# A nanobody against L-dopachrome isomerase

The target was L-dopachrome isomerase from Peronosporaceae: MPYASVTSNVARCSVDYSAASTAIAETLEESLGFPAQFMMVELNLDVPMILGLNDEPTAYAQVRCIGRIDAERNPKTIAALTKTISEHLKVPAERVYVVLESVKVGNWGANGTTVIPPTN

The starting binder was a 122-residue nanobody: QVQLVESGGGLVQAGGSLRLSCAASGLKSDIFFAGWFRQAPGKEREFVAAIFIGGSTVYADSVKGRFTISRDNSKNTQYLQMNSLKPEDTAVYYCAAIELRSWLSADPEYYWGQGTQVTVSS

Predicted starting complex, target first:
Amino acid sequence: MPYASVTSNVARCSVDYSAASTAIAETLEESLGFPAQFMMVELNLDVPMILGLNDEPTAYAQVRCIGRIDAERNPKTIAALTKTISEHLKVPAERVYVVLESVKVGNWGANGTTVIPPTN
Amino acid sequence: QVQLVESGGGLVQAGGSLRLSCAASGLKSDIFFAGWFRQAPGKEREFVAAIFIGGSTVYADSVKGRFTISRDNSKNTQYLQMNSLKPEDTAVYYCAAIELRSWLSADPEYYWGQGTQVTVSS
């Protein structure tokens, strides 16, 4: 049940939106172990952003997942996602920020219900 | 008709280990979620561990590092390896599962086992 939001100041017209979104989903499938078909990817381009007090190309990725986000896994997930974003959005790797957040399994909903069965 | 049957419960001394099994029959598609819950007398049923389609695992904080969930898809069986058992782990343990096809439907249906007793003596 992963969700990724990628926001960047790069122009929408300069990015193959379908290829970038698919590549992000496939990168996270490998890193997090959830099939890509359960991956929601939001790609927001043409967003006014600065990093280091300038508007050169930059991107911010926020990833939420039921588990699979911990100190052991995180370095590899961050490296893989940074590479995919940098390649597809043409953003230098040093101008890509990634935040990973683990969601308690009871706090994830889909199809009008929690992912785990209610205990009551 | 899907049926889940737990086995492997029993009495064990503190610090000991047990391995629970949950065998599923009547499945028509891949499992989306397979999990273990437990209920001590007078308490609410609580989540213990789960394994999702694709192999991702999640644990309750109280068992993290001591319990390991796994699944053998060829046998349609999920396992809970319980190590370093404590008296507070004493409970009836229930397995639960939902098929991928049911999860994607308008009316998802979870299957539950009947439970197996685990008693940890001090």
């Amino acid at each position: 049940m992963p969700y990724a939001s990628v926001t960047s100041n790069v122009a929408r017209c300069s990015v193959d939106y379908s290829a970038a979104s698919t590549a992000i989903a496939e990168t996270l499938e490998e890193s997090l172990g959830f099939p890509a078909q359960f991956m929601m990817v939001e790609l927001n381009l043409d967003v006014p952003m600065i990093l280091g007090l300038n508007d050169e190309p930059t991107a911010y990725a926020q990833v939420r997942c039921i588990g699979r986000i911990d100190a052991e896994r995180n370095p590899k997930t961050i490296a893989a996602l940074t590479k995919t974003i940098s390649e597809h959005l043409k953003v230098p790797a040093e101008r890509v920020y990634v935040v990973l957040e683990s969601v308690k399994v009871g706090n994830w909903g889909a199809n009008g219900t929690t992912v785990i069965p209610p205990t009551n | 008709q899907v049926q889940l049957v737990e086995s492997g419960g029993g009495l064990v001394q503190a610090g000991g280990s047990l391995r629970l099994s949950c065998a599923a029959s009547g499945l028509k598609s891949d499992i989306f979620f397979a999990g273990w819950f437990r209920q001590a007398p007078g308490k609410e049923r609580e989540f213990v561990a789960a394994i999702f389609i694709g192999g991702s695992t999640v644990y309750a904080d109280s068992v993290k590092g001591r319990f390991t969930i796994s699944r053998d898809n060829s046998k349609n069986t999920q396992y809970l390896q319980m190590n370093s058992l404590k008296p507070e782990d004493t409970a009836v343990y229930y397995c639960a599962a939902i098929e991928l096809r049911s999860w994607l439907s308008a009316d998802p249906e979870y299957y539950w086992g009947q439970g197996t007793q685990v008693t940890v003596s001090s």

The site consisted mostly of target loops: Met1, the stretch from Leu32 to Phe38, and the tail from Ala110 to Thr119, together with Ile66, Arg68 and Val105. The nanobody met it with all three CDRs and part of its framework. Numbering runs sequentially along each chain, without an antibody scheme.

None of these binders was made or assayed, so every structure and binding effect is a prediction. Each mutant was built on, and compared with, the best design so far, which I call the reference.

## CDR2 and the approach to Phe38

The first change was p.Thr57Asp, at a CDR2 threonine with no steady target contact. My reading of the prediction was that it strengthened binding, and it became the reference. The aspartate only grazed target Arg68 and Arg73, but binder Gly55 gained a backbone hydrogen bond to Arg68, and binder Ser56 gained one to target Gly33. A negative charge near two arginines plausibly helped settle the loop.

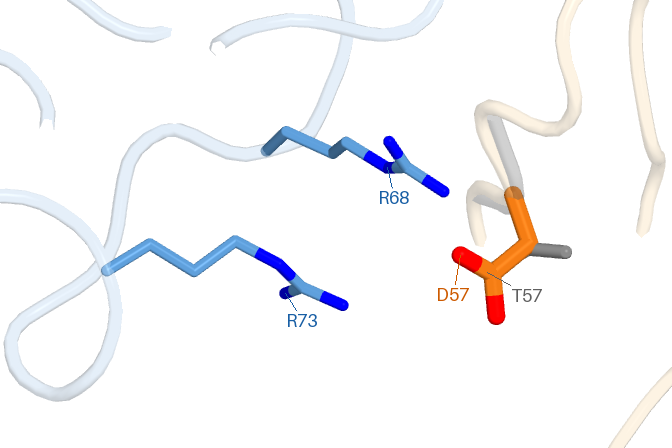
The p.Thr57Asp change beside target Arg68 and Arg73, with the old side chain gray, the new one orange and target residues blue. Only one of the repeated predictions is pictured each time, with dashes for its possible hydrogen bonds; the text goes by what most predictions agree on, which may be fewer bonds.

In CDR3, p.Leu100Ser replaced a leucine that lay against target Phe38. Predicted binding was essentially unaffected, and the reference stood. Serine hardly reached the ring, but binder Trp103 now leaned on it, perhaps compensating, while CDR2 traded some hydrogen bonds for others.

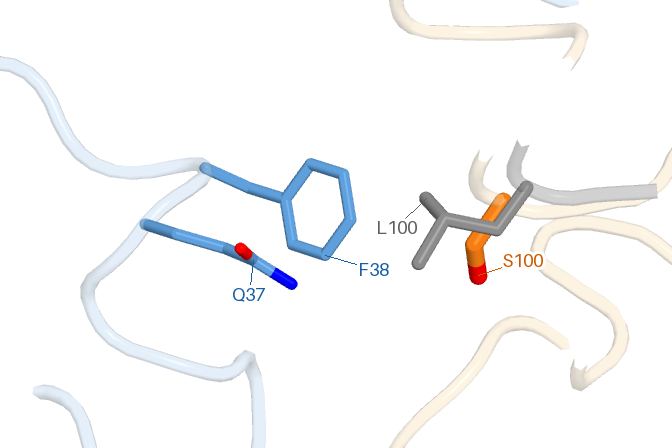
The p.Leu100Ser change with target Gln37 and Phe38.

Back in CDR2, p.Val58Gln altered a valine resting on target Ile66 and Val105. The models made this a likely setback, and it was dropped. Glutamine kept both contacts and hydrogen-bonded to the backbone of target Ile66, Val103 and Val105, and binder Asp61 gained a salt bridge to target Lys104. Binder Ser56, however, lost its bond to the target Leu32 backbone. The new bonds may not have repaid the cost of burying a polar amide on a greasy patch.

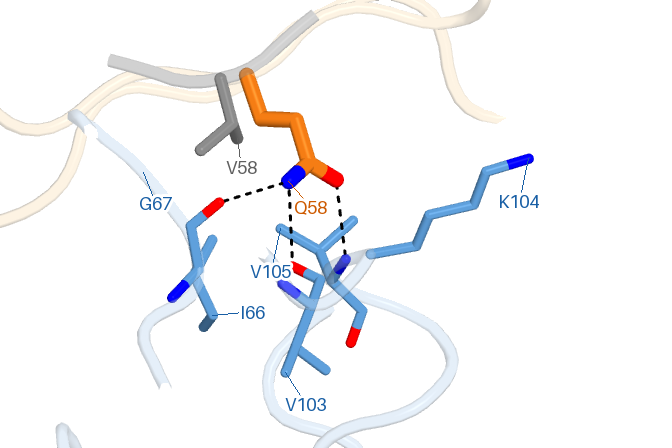
The p.Val58Gln change with target Ile66, Gly67, Val103, Lys104 and Val105.

With p.Asp57Tyr, an aromatic ring replaced the aspartate at the edge of target Arg68 and Arg73. I took the prediction to mean much weaker binding, and the aspartate stayed. The mutant could not be placed with confidence, leaving no contacts to interpret. Since threonine had been tolerated and was also uncharged, I suspected bulk as well as the lost charge.

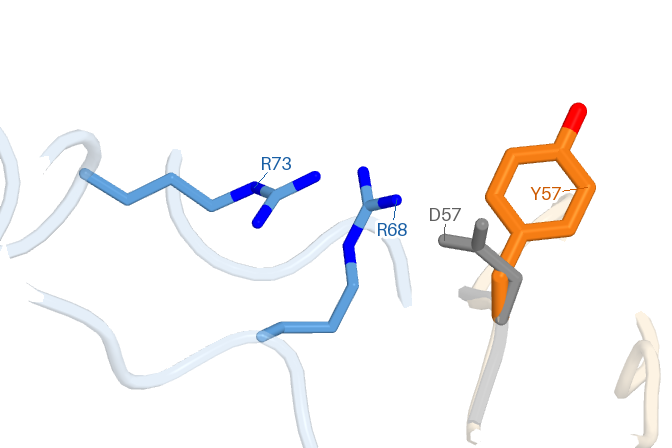
The p.Asp57Tyr change with target Arg68 and Arg73.

## CDR3 and CDR1 at the target's termini

The p.Trp103Arg change removed a CDR3 tryptophan that covered target Met1, Ala110, Thr113 and Val115. In this mutant the modelled interaction was favoured, and it became the reference. Arginine still lay against Ala110 and hydrogen-bonded to its backbone, while its own backbone bonded to target Asn111. Binder Ile98 picked up target Pro117, and binder Tyr110 reached Pro118 but lost its bond to the Val115 backbone. A long hydrogen-bond donor seemed to suit this loop better than a broad ring.

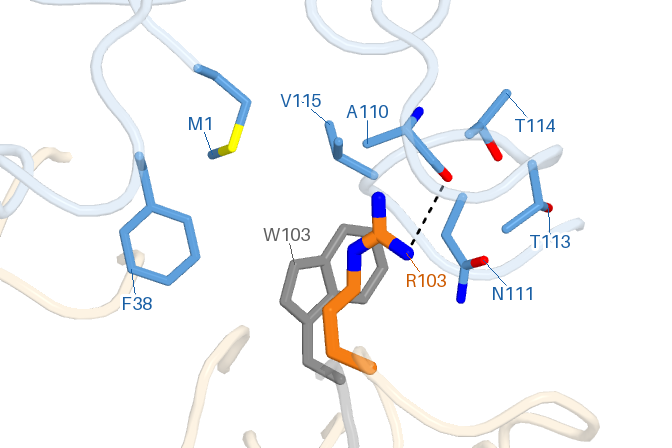
The p.Trp103Arg change with target Met1, Phe38, Ala110, Asn111, Thr113, Thr114 and Val115.

In CDR1, p.Phe32Ile replaced a ring touching target Met1, Phe38 and Val115. It was predicted to be a severe setback and was not kept. No reliable binding arrangement emerged. Isoleucine is hydrophobic too, but a shorter, branched side chain probably could not span three separate parts of the target chain.

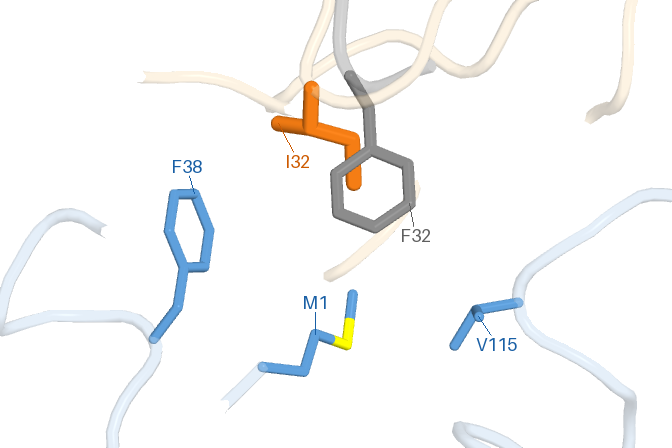
The p.Phe32Ile change with target Met1, Phe38 and Val115.

Next door, p.Phe33Asn replaced the ring lying on target Ile116 and Pro117. My guess from the calculation was that binding weakened greatly, so the phenylalanine remained. The placement on the target was again uncertain. Aromatic rings stack well on proline, and a small polar amide would presumably leave that hydrophobic surface poorly covered.

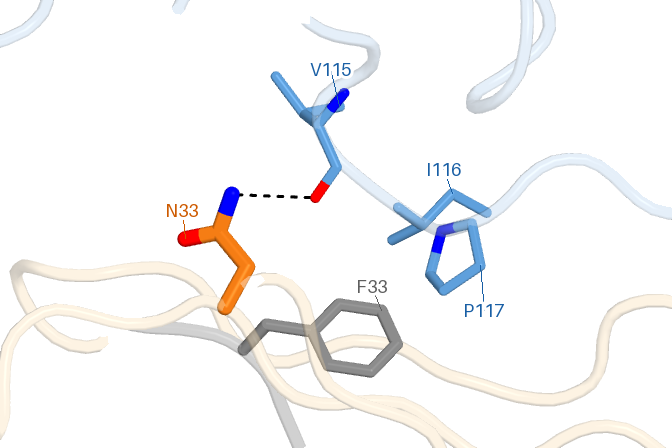
The p.Phe33Asn change with target Val115, Ile116 and Pro117.

## The CDR2 turn near Phe34

The p.Ser56Ala change took the hydroxyl from a serine that hydrogen-bonded to the target Leu32 backbone and sat against Gly33 and Phe34. Interaction with the target was predicted to be favoured, and this mutant became the reference. Alanine nestled against target Gly33, Phe34 and Arg68. The backbone hydrogen bond to Arg68 passed from binder Gly55 to Asp57, which in this design also formed a salt bridge with it, and binder Arg103 gained a bond to target Thr113. I inferred that a snug methyl group was worth more here than the serine's hydrogen bond.

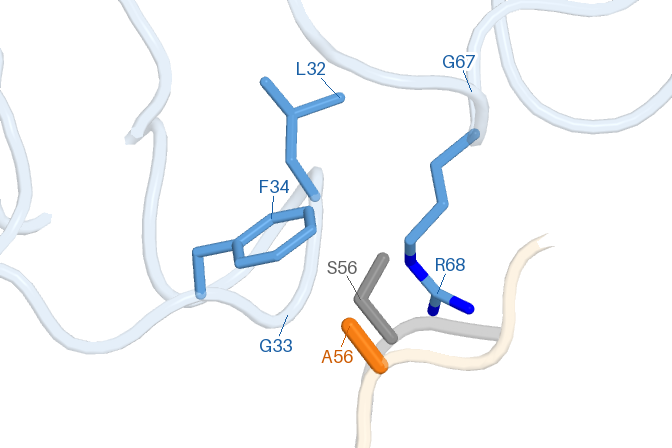
The p.Ser56Ala change with target Leu32, Gly33, Phe34, Gly67 and Arg68.

## CDR3 beside Asn111

The p.Arg103Ser change shortened the residue now bonded to target Ala110, Asn111 and Thr113. It was a likely setback for predicted binding, and arginine was retained. Serine held no steady target contact, and binder Phe32 lost target Val115. Polarity alone seemed insufficient: tryptophan and arginine could both reach this loop, whereas serine apparently could not.

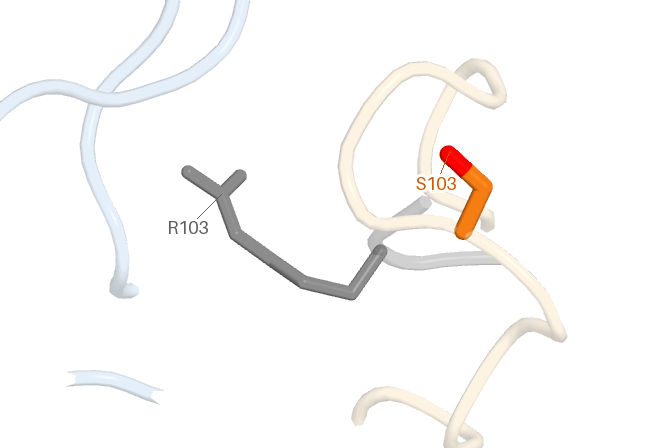
The p.Arg103Ser change, with the old binder laid onto the new pose and no target residue near enough to draw.

The adjacent p.Leu104Arg replaced a leucine that only brushed target Asn111. I read the models as leaving binding about unchanged, and the reference stayed as it was. Arginine made equally little contact, and the hydrogen bond to target Thr113 moved from binder Arg103 to Tyr110. This side chain probably faced mostly solvent.

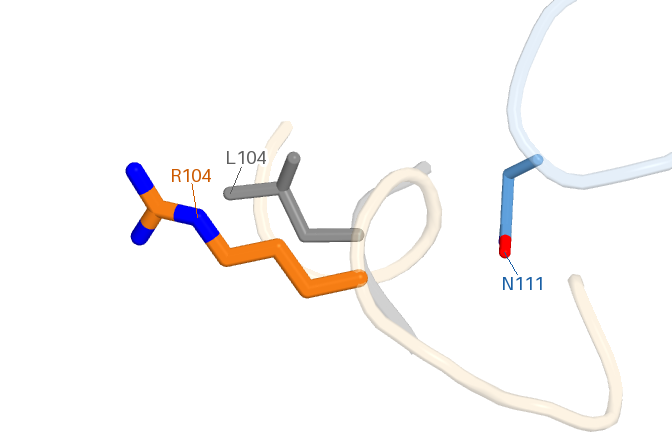
The p.Leu104Arg change with target Asn111.

## CDR1 and CDR2 around Met1 and Pro35

With p.Phe32Met, a flexible hydrophobic chain replaced the CDR1 ring between target Met1, Phe38 and Val115. The computed interaction was strongly disfavoured, and the change was discarded. Methionine kept only Phe38, while binder Val58 lost target Ile66 and binder Arg103 lost Ala110. Taken with the isoleucine mutant, this suggested that the ring's breadth and rigidity mattered beyond simple hydrophobicity.

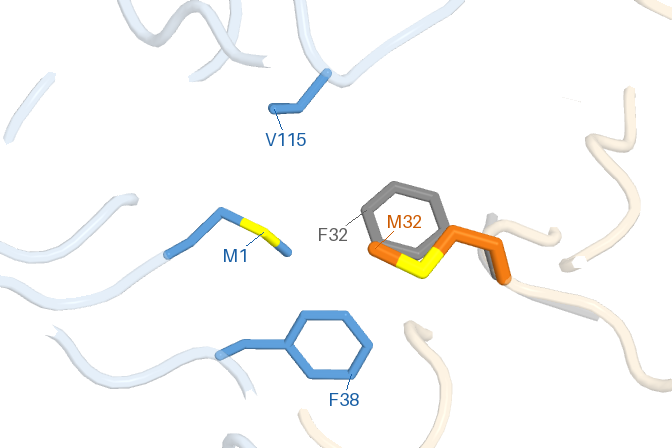
The p.Phe32Met change with target Met1, Phe38 and Val115.

In CDR2, p.Phe52Leu replaced a ring surrounded by target Met1, Phe34, Ile66, Val105 and Val115. The prediction was a large setback, so it was not carried forward. Leucine only skimmed target Ile66, Val105, Val115 and Ile116. Binder Asp57 lost both its links to target Arg68, although binder Gly55 regained a bond there. The smaller residue probably underfilled the hollow and let the loop shift.

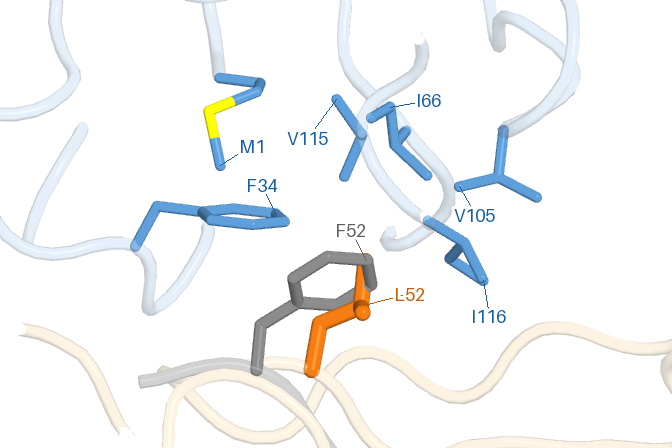
The p.Phe52Leu change with target Met1, Phe34, Ile66, Val105, Val115 and Ile116.

The p.Gly54Met change added a side chain where CDR2 passed lightly over target Gly33 and Pro35. My guess from the models was that it weakened binding, and glycine stayed. Methionine settled against target Glu29 and Pro35, but binder Phe32 lost target Val115, Phe52 lost target Val105, and Arg103 lost its bond to target Thr113. Contact at the rim apparently came at the expense of the centre.

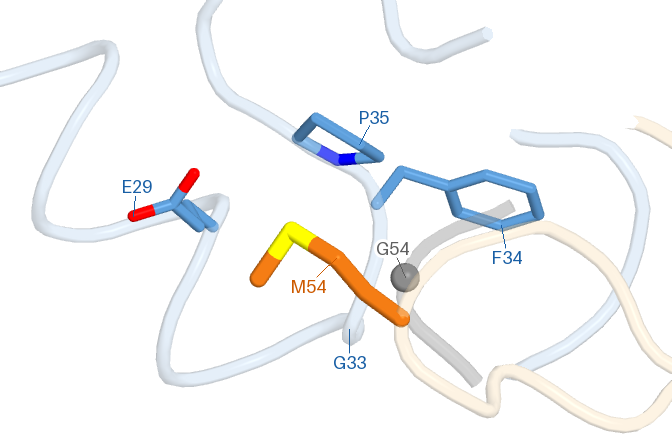
The p.Gly54Met change with target Glu29, Gly33, Phe34 and Pro35.

The p.Gly54Pro change put a rigid residue at that same glycine beside target Gly33 and Pro35. Predicted interaction was heavily disfavoured, and the reference was kept. The models gave no trustworthy placement. Both substitutions fitted a turn that needed glycine's small size or backbone freedom, which proline restricts most.

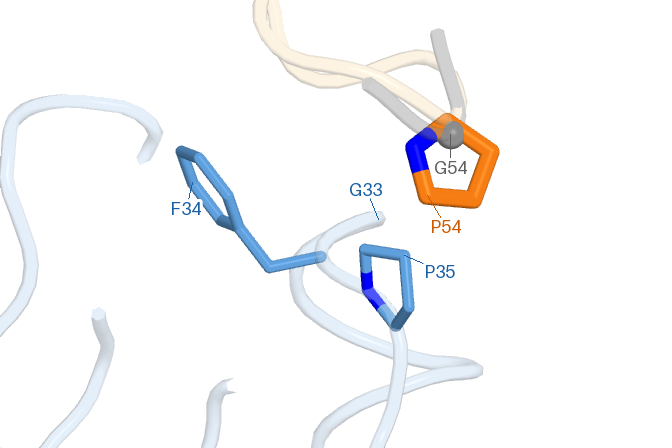
The p.Gly54Pro mutant laid onto the earlier design's pose, with target Gly33, Phe34 and Pro35.

## The proline-rich tail

In CDR3, p.Tyr110Ile replaced a tyrosine lying across target Pro117 and Pro118. This was likely a major setback for modelled binding, and it was dropped. Isoleucine touched only Pro117, while binder Arg45, Val58 and Arg103 lost their packing against target Thr119, Ile66 and Ala110, respectively. A flat ring probably covered the two prolines in a way a branched side chain could not.

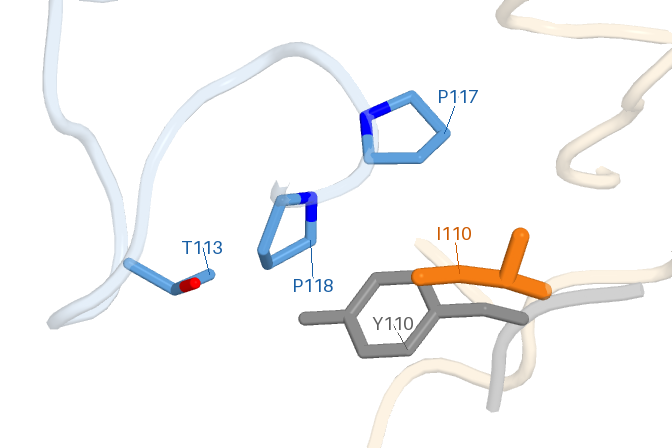
The p.Tyr110Ile change with target Thr113, Pro117 and Pro118.

## What the target wants

The best design was p.Ser56Ala + p.Thr57Asp + p.Trp103Arg, with a confidently modelled interface and far better predicted binding than the start: QVQLVESGGGLVQAGGSLRLSCAASGLKSDIFFAGWFRQAPGKEREFVAAIFIGGADVYADSVKGRFTISRDNSKNTQYLQMNSLKPEDTAVYYCAAIELRSRLSADPEYYWGQGTQVTVSS

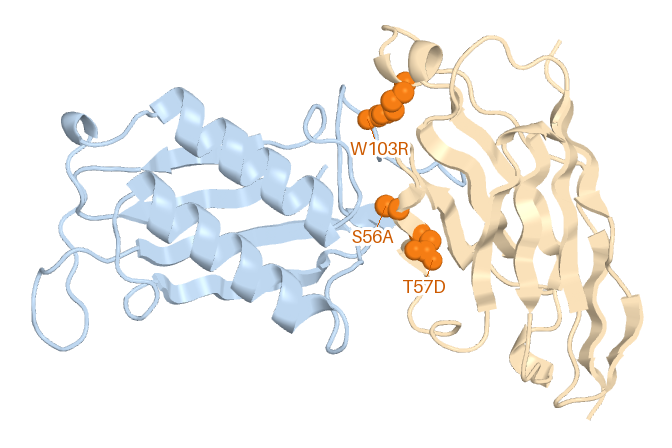
The final complex, with the target pale blue, the binder pale orange and the side chains that differ from the start as orange spheres.

The predictions favoured an aromatic core on the binder: Phe32 against target Met1, Phe38 and Val115, Phe52 in the hollow by target Phe34 and Val105, and Phe33 and Tyr110 along the proline-rich tail. Framework Phe37, Phe47 and Trp112 also covered that tail, but were never varied.

Around this core, they favoured binder glycine at 54, a small nonpolar residue at 56, aspartate at 57 facing target Arg68, valine at 58 on target Ile66, and a long hydrogen-bond donor at 103 for the target's Ala110 to Thr113 loop. Binder positions 100 and 104 each tolerated the one polar replacement tried.

The predictions argued against exchanging the core rings for nonaromatic side chains, even hydrophobic ones, and against a side chain at 54, a bulky ring at 57, a polar amide at 58 or a short residue at 103.